The target was a bacterial DUF6972 domain-containing protein, possibly a single domain of it: MAYELKHIPKSIEGTPAAERLITREGAAHVFPDMATLARVENAIFEGGQFTGAIVRGGTVTERFGMMFKTPIGYRIAADGSRIPLYYGEAKISANGPYHVMPRIGPAR

The starting antibody Fv, with heavy (H:) and light (L:) chain residues numbered sequentially and target residues left unprefixed, was: VH: EVQLVESGGGLVQPGGSLRLSCAASGFTFSSYWMHWVRQAPGKGLEWVASINPKDGDTYYADSVKGRFTISADTSKNTAYLQMNSLRAEDTAVYYCAREKNNALDYWGQGTLVTVSS VL: DIQMTQSPSSLSASVGDRVTITCRASQRKSIFQPHAWYQQKPGKAPKLLIYSAVLLGSGVPSRFSGSRSGTDFTLTISSLQPEDFATYYCQQSDGGKTWTFGQGTKVEIK

Folding the sequences together gives this model.
């Protein structure tokens, strides 16, 4: 069984996918680079706390996360604002795909 | 309607062999991990083995490694448990179960295996 | 290896009582250790009650609920019914590789 990281391009600041997301939604939560994403991913897999589970389209997604002492990502808005984020979250689907993203706090 | 039907249980002497079958219907067989779980008389549940029918990947409990082989035939929608070198402690009802969402959401009725002189 | 220890091993309760069963994993090895609860009545196959520690299985009455705090997992029956006499098992998988059941908790209705 192998879990695969999804949506890396739109999760990294400055990529075309992230820019399209900012344009379409008005803002995006992004890591500054791949090294930061990898560090946050490893930290969550080692010590992230379970915060809940939801079912979407018949498939369960479990959520795990943790707070960091320094910024791990940013909310980038279309107006150019760049707000630091300190919470890392992994959403792990039963079928193997997972996402890691920076957030203000646990997803609802 | 999801259905799982085990067969092939019976009485066998220590050191003998037996093959269990789990016939599945009502779902896309290749899309779900299949499991064997056993329960000795009056005892709790013990996980035995799992298989992904799509690629043949398998896992085994330490208690059965080297003696039991799980397999699947997607053309027949059937999982199998080949049990060799049977011991008295392998006496149990053997259930097959489907894995969905990290849990065993459907179970068969079980088939009894008795290992006795 | 991860061991799952249930408490209590048995209990007796009256119809309408709130019943709580706990399960503790001996250790946390990774984030990918999903947890479930099963009900088994005499002579029958187990039935899934709770998956992902907190989600209700299909057709399971809402009086059943689950919770998780670290390696401690709880099954709660908010108002015990006569049909709830059974043995309850917790279960955890180690990233989908090794599956482990607790030893069971027998619930008797009085």

All structures here were modeled, and every effect on binding is a prediction drawn from them, not a measurement.

Taken alone, L:I31Y was predicted to bind the target less tightly than the starting template. In CDR-L1, L:Ile31 had rested against a hydrophobic patch formed by Ile44, Phe45, Phe64 and Ile92. The tyrosine variant could not be placed reliably, perhaps because a long ring with a polar tip suited this patch less well than a compact aliphatic group.

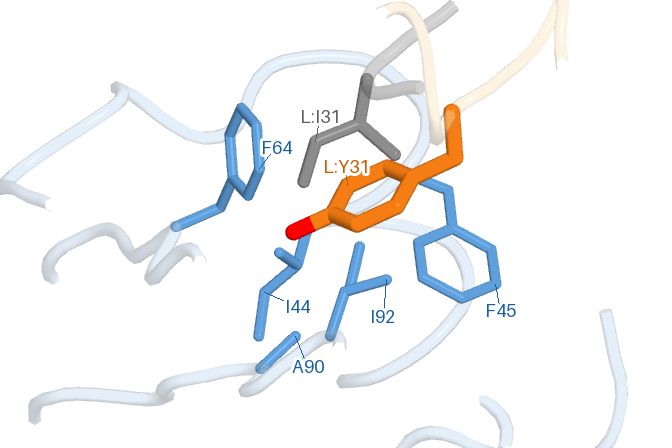
The L:I31Y change beside target Ile44, Phe45, Phe64 and Ile92, with the old side chain gray, the new one orange and target residues blue. These views use one predicted model apiece and draw its polar contacts as dashes; only those that persist from model to model count as bonds in the text.

Our calculations indicated that L:A53W strongly disfavored complex formation. L:Ala53, in CDR-L2, had made no lasting contact with the target, and no dependable binding mode emerged with tryptophan. Lost contacts therefore could not explain the result, although the bulky indole may have crowded the interface or distorted the loop.

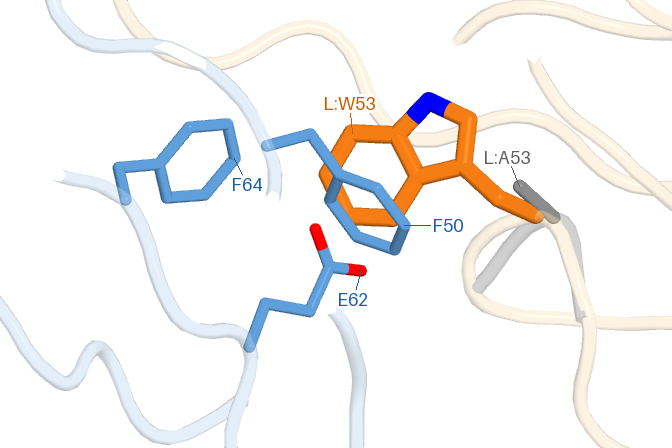
L:A53W laid onto the template's pose, near target Phe50, Glu62 and Phe64.

The model suggested that L:I31E left affinity far lower than before. The change put a carboxylate where isoleucine had met Ile44, Phe45, Phe64 and Ile92, and the arrangement of the complex became uncertain. Burying a charge among nonpolar side chains is costly, which probably made glutamate an even poorer substitute than tyrosine.

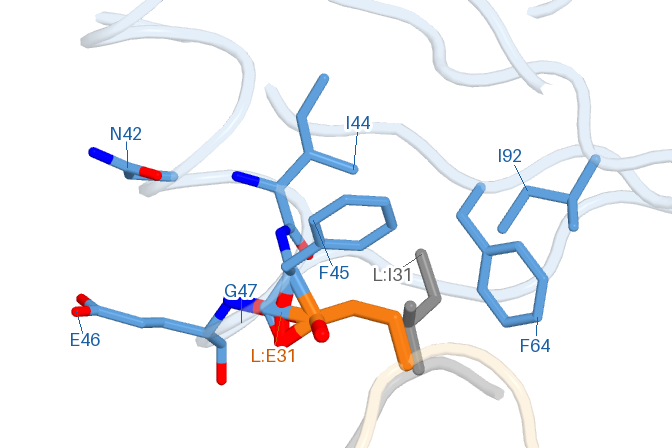
L:I31E among target Ile44, Phe45, Phe64 and Ile92.

On its own, L:R28N was expected to bind much more tightly than the template. L:Arg28 of CDR-L1 had lain against Gly47 and hydrogen-bonded to the backbone of Gly48, whereas asparagine made no persistent target contact. Elsewhere, framework residue L:Arg68 gained contact with Phe64, and L:Ile31 lost contact with Ile44. These shifts did not readily explain so large a gain, though removing a long, charged side chain may have let the loop settle more favorably. This design became the template.

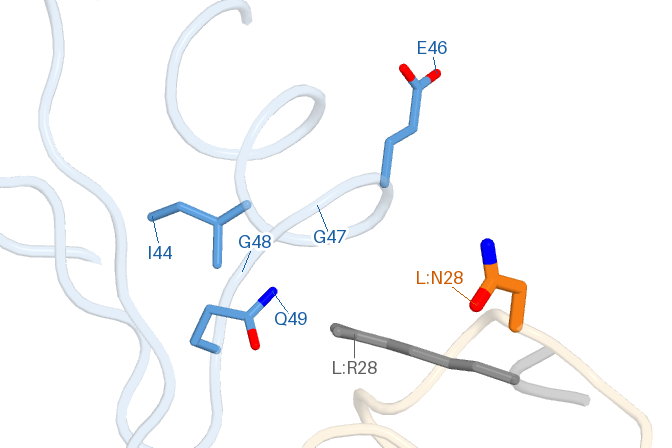
L:R28N near target Glu46, Gly47, Gly48 and Gln49.

According to our calculations, L:K29G/L:Y51F weighed heavily against complex formation. L:Lys29 in CDR-L1 had only grazed Phe45, while framework residue L:Tyr51 had leaned on Val55 and Val60. The variant gave no trustworthy pose. Glycine may have loosened the loop, or the tyrosine hydroxyl may have mattered, but the two effects could not be separated.

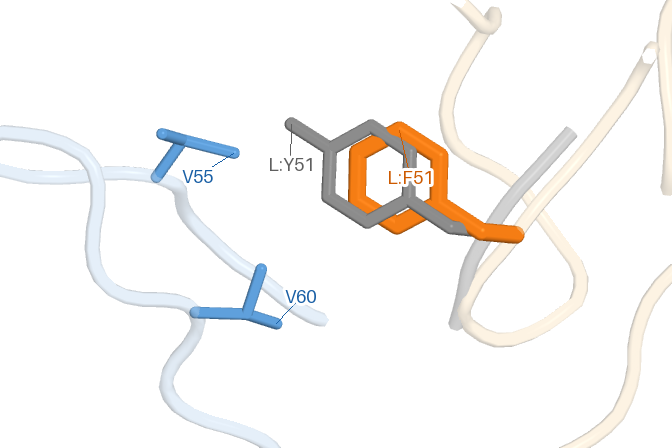
The L:Y51F change beside target Val55 and Val60.

The model put affinity far lower after H:N101D/L:G95L. H:Asn101 of CDR-H3 had hydrogen-bonded to the backbone of Gly58 and Val60 and nestled against Thr59 and Val60, while L:Gly95 of CDR-L3 had brushed Met1, Ala2 and Tyr3. The variant's position on the target was unresolved. Aspartate keeps the shape of asparagine but lacks its side-chain hydrogen-bond donor, a plausible liability, although the added bulk of leucine could also have contributed.

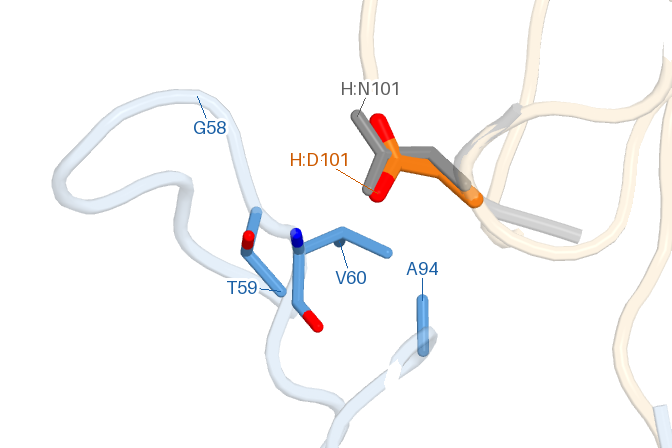
H:N101D superimposed on the template's pose, with target Gly58, Thr59, Val60 and Ala94.

The L:F32N/L:S52T variant was predicted to bind less tightly than the template. L:Phe32 of CDR-L1 had sat among Tyr3, Phe45, Ile92 and Tyr98, and L:Ser52 of CDR-L2 had touched and hydrogen-bonded to Glu62. The variant adopted a different pose, in which L:Asn32 met Met66 and formed a backbone-to-backbone hydrogen bond with Met67, while L:Thr52 lay against Ile104 and bonded to its backbone. This arrangement apparently did not make up for the original one.

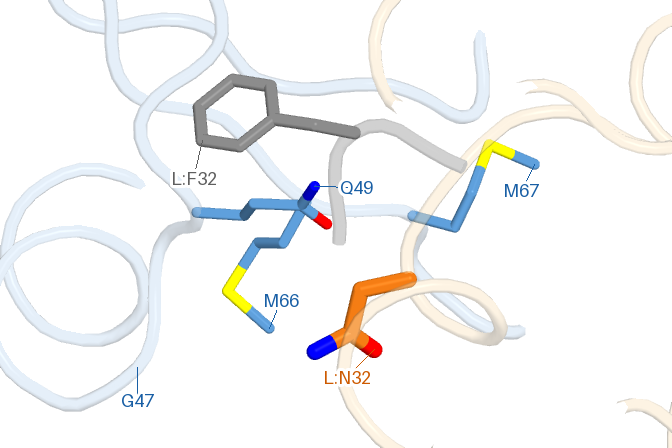
L:F32N with the previous binder laid onto the new pose, near target Gly47, Gln49, Met66 and Met67.

Our calculations showed H:N101Q/L:F32W to be strongly unfavorable for complex formation. Both changes enlarged a side chain while keeping its general chemistry, and no convincing complex was obtained. Glutamine may have overshot the backbone of Gly58 and Val60, or tryptophan may have been too large for the space among Tyr3, Phe45, Ile92 and Tyr98.

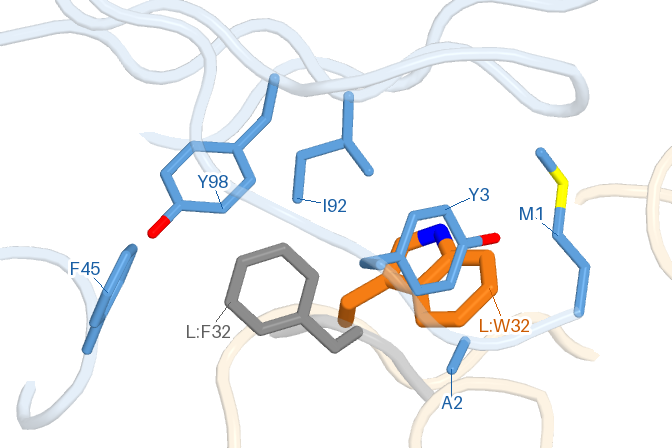
L:F32W overlaid on the template's pose, among target Tyr3, Phe45, Ile92 and Tyr98.

The model suggested that L:L55I/L:G95N left affinity higher than before. In CDR-L2, leucine had contacted Ala53 and Val60, whereas isoleucine contacted Ala53 and Val55, remaining on the nonpolar face of the target's strands. In CDR-L3, the glancing contacts of glycine gave way to an asparagine that rested on Tyr3 and formed a backbone-to-backbone hydrogen bond with Met1. A firmer hold on the target's N-terminus was a plausible source of the gain, but neither change was tested alone. Both were carried into the new template.

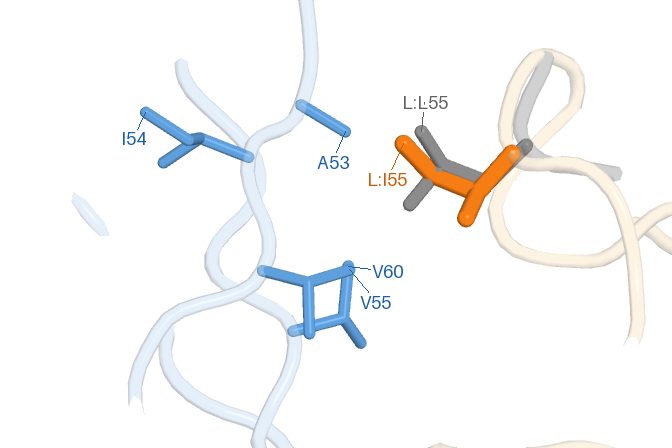
The L:L55I change beside target Ala53, Val55 and Val60.

Taken together, L:S30G/L:I31L was expected to bind much less tightly than the template. The faint contacts of CDR-L1 position 30 moved from Gly48 and Phe64 to Phe45 and Glu46, and leucine kept the partners of isoleucine, Phe45, Phe64 and Ile92, while adding Ile44. H:Glu99 gained a hydrogen bond to the Met1 backbone, but L:Asn95 lost its own, and H:Asn101 lost a contact it had made with Ala94. A local change in loop shape may thus have disturbed distant parts of the interface.

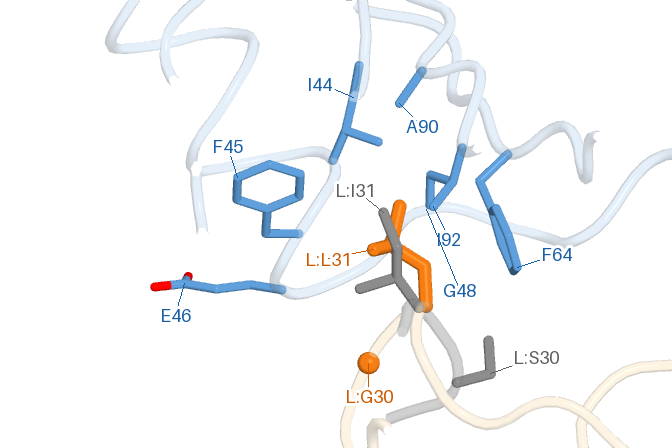
L:S30G/L:I31L near target Ile44, Phe45, Glu46, Gly48, Phe64 and Ile92.

Our calculations indicated that H:N101Q by itself strongly disfavored complex formation. Asparagine had bonded to the backbone of Gly58 and Val60 while fitting against Thr59, Val60 and Ala94, but the glutamine variant could not be docked with confidence. Because the amide was retained, the extra methylene probably spoiled its geometry. This change could also have sufficed to explain the earlier result with L:F32W.

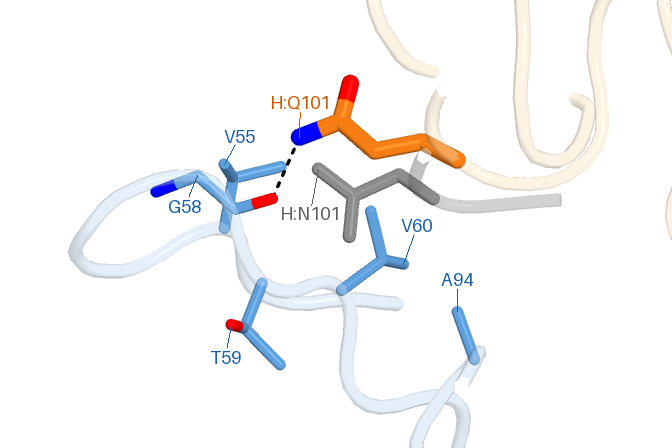
H:N101Q beside target Gly58, Thr59, Val60 and Ala94.

Modeled affinity fell far below that of the template with H:E99D/L:K29L. H:Glu99 in CDR-H3 had no stable target contact, L:Lys29 had only skimmed Phe45, and the variant yielded no reliable pose. Such sparse contacts did not explain the loss, and either residue may instead have supported the conformation of its loop.

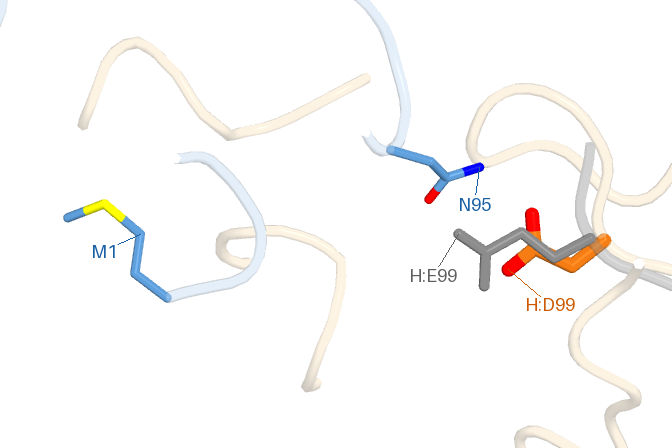
The H:E99D change near Met1 and Asn95 of the target.

The H:N101E/L:N95S variant was predicted to bind far less tightly than the template. It replaced both the asparagine that bonded to Gly58 and Val60 and the one that engaged Met1 and Tyr3, and its binding mode remained undefined. Glutamate combines the length of glutamine with the charge of aspartate, so a mismatch at H:101 was consistent with the earlier designs. The contribution of serine was unknown.

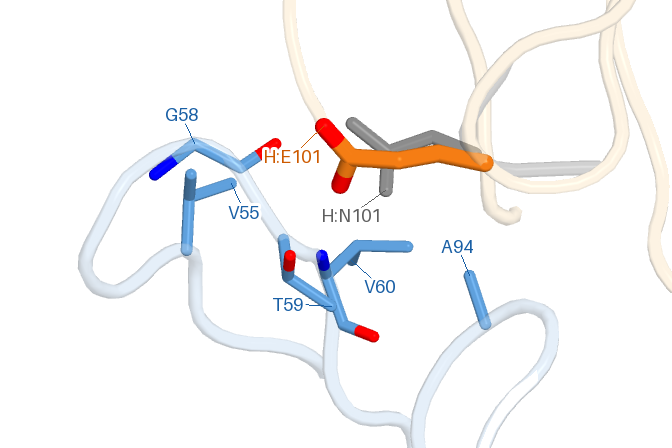
H:N101E placed on the template's pose, with target Gly58, Thr59, Val60 and Ala94.

By our calculations, L:S30L greatly hindered complex formation. Serine had lightly touched Gly48 and Phe64, and leucine merely grazed Phe64, so the larger side chain added no useful packing. Meanwhile, L:Asn95 lost both its hydrogen bond with Met1 and its contact with Tyr3. That bond had also vanished in the design containing L:S30G, suggesting that serine helped to position the binder despite its marginal contacts.

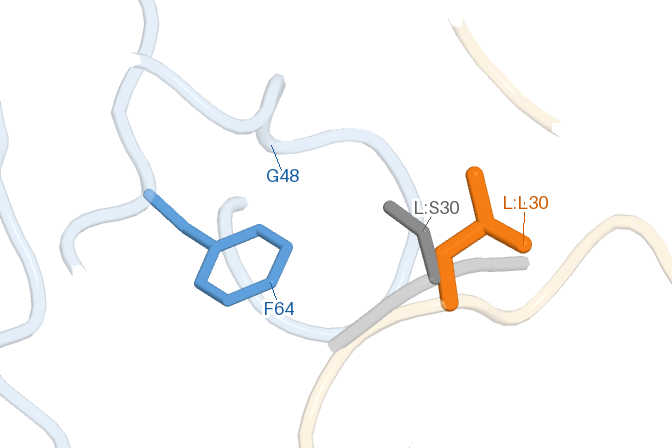
L:S30L near target Gly48 and Phe64.

The model suggested that L:F32L/L:I55M left affinity much lower than before. Leucine removed the ring that had met Tyr3, Phe45, Ile92 and Tyr98, and methionine replaced the branched side chain lying on Ala53 and Val55. No well-defined complex resulted. Both positions stayed hydrophobic, which implied that shape mattered at one or both.

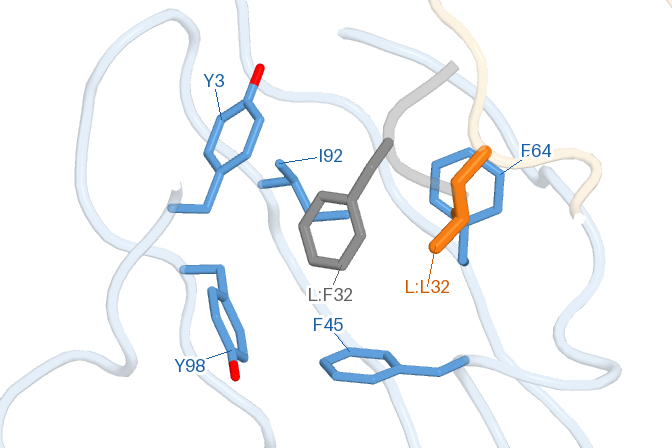
L:F32L laid onto the template's pose, among target Tyr3, Phe45, Phe64, Ile92 and Tyr98.

Taken alone, L:F32G was expected to bind less tightly than the template. Of the partners of phenylalanine, Tyr3, Phe45, Ile92 and Tyr98, glycine kept only a faint contact with Tyr3. L:Ser30 gained a hydrogen bond to the Gly48 backbone and L:Ile31 regained Ile44, which may have cushioned the loss. This isolated change supported a role for the ring in filling the largely aromatic site.

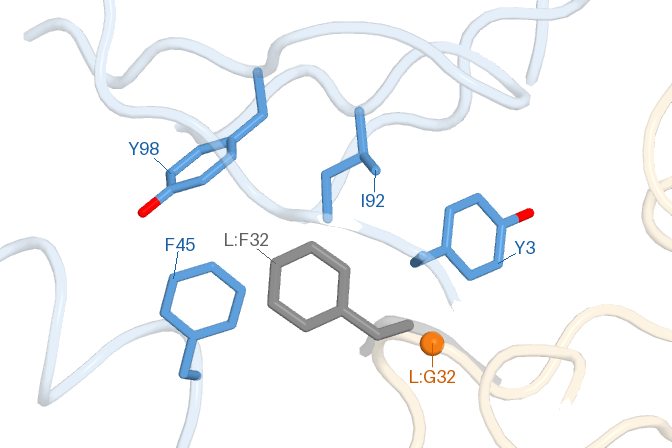
L:F32G beside target Tyr3, Phe45, Ile92 and Tyr98.

Our calculations indicated that L:S52R strongly disfavored complex formation. Serine had sat against Glu62 and hydrogen-bonded to it, whereas the arginine variant found no credible pose. Although arginine could in principle pair with that carboxylate, it was probably too long for a position so close to the target.

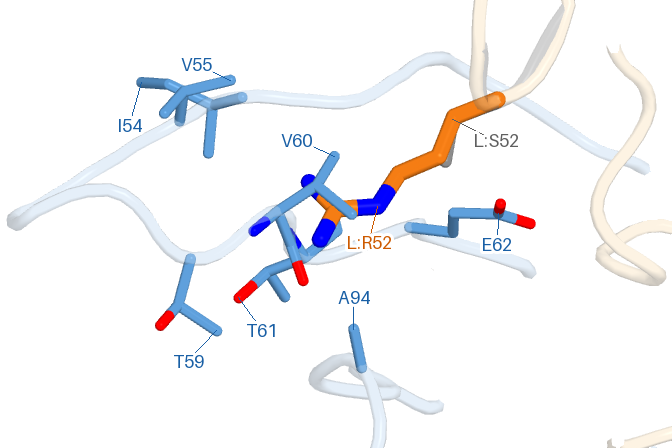
L:S52R superimposed on the template's pose, near target Val55, Val60, Thr61 and Glu62.

The best design overall carried L:R28N/L:L55I/L:G95N and was predicted to bind far better than the starting antibody, with moderate confidence in its modeled interface: VH: EVQLVESGGGLVQPGGSLRLSCAASGFTFSSYWMHWVRQAPGKGLEWVASINPKDGDTYYADSVKGRFTISADTSKNTAYLQMNSLRAEDTAVYYCAREKNNALDYWGQGTLVTVSS VL: DIQMTQSPSSLSASVGDRVTITCRASQNKSIFQPHAWYQQKPGKAPKLLIYSAVILGSGVPSRFSGSRSGTDFTLTISSLQPEDFATYYCQQSDNGKTWTFGQGTKVEIK

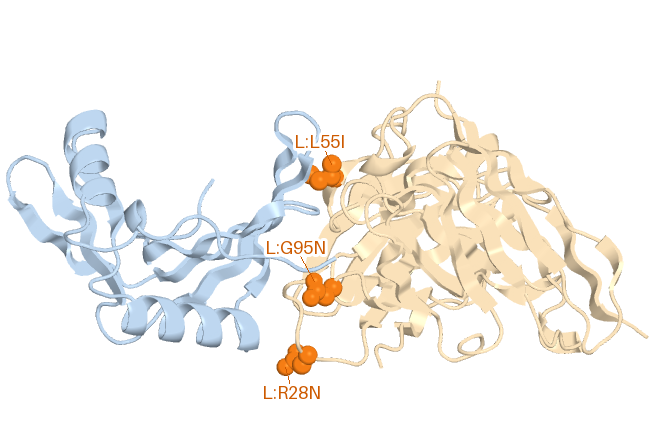
The whole final complex, with the target pale blue, the binder pale orange and the side chains that differ from the start as orange spheres.

Overall, the predictions favored closely fitted nonpolar side chains flanked by short polar ones. A compact isoleucine at L:31 suited Phe45, Phe64 and Ile92, and phenylalanine at L:32 suited Tyr3, Phe45, Ile92 and Tyr98. Along the target's strands, L:Tyr51 covered Val55 and Val60, L:Ile55 covered Ala53 and Val55, and L:Val54 and L:Arg68 met Phe50, although the last two were never varied. The preferred polar partners were asparagine at H:101 for the backbone of Gly58 and Val60, and serine at L:52 for Glu62. The N-terminus was held by L:Asn95 at Met1 and Tyr3, and by the unvaried H:Asn102, which hydrogen-bonded to Tyr3 and touched Ala94.

At the margins, the predictions favored asparagine over arginine at L:28, despite the lost contacts, and the retention of serine at L:30. They argued against a charge or a large ring at L:31, removal of the ring at L:32, bulky residues at L:30, L:52 and L:53, and a longer or, less certainly, acidic side chain at H:101.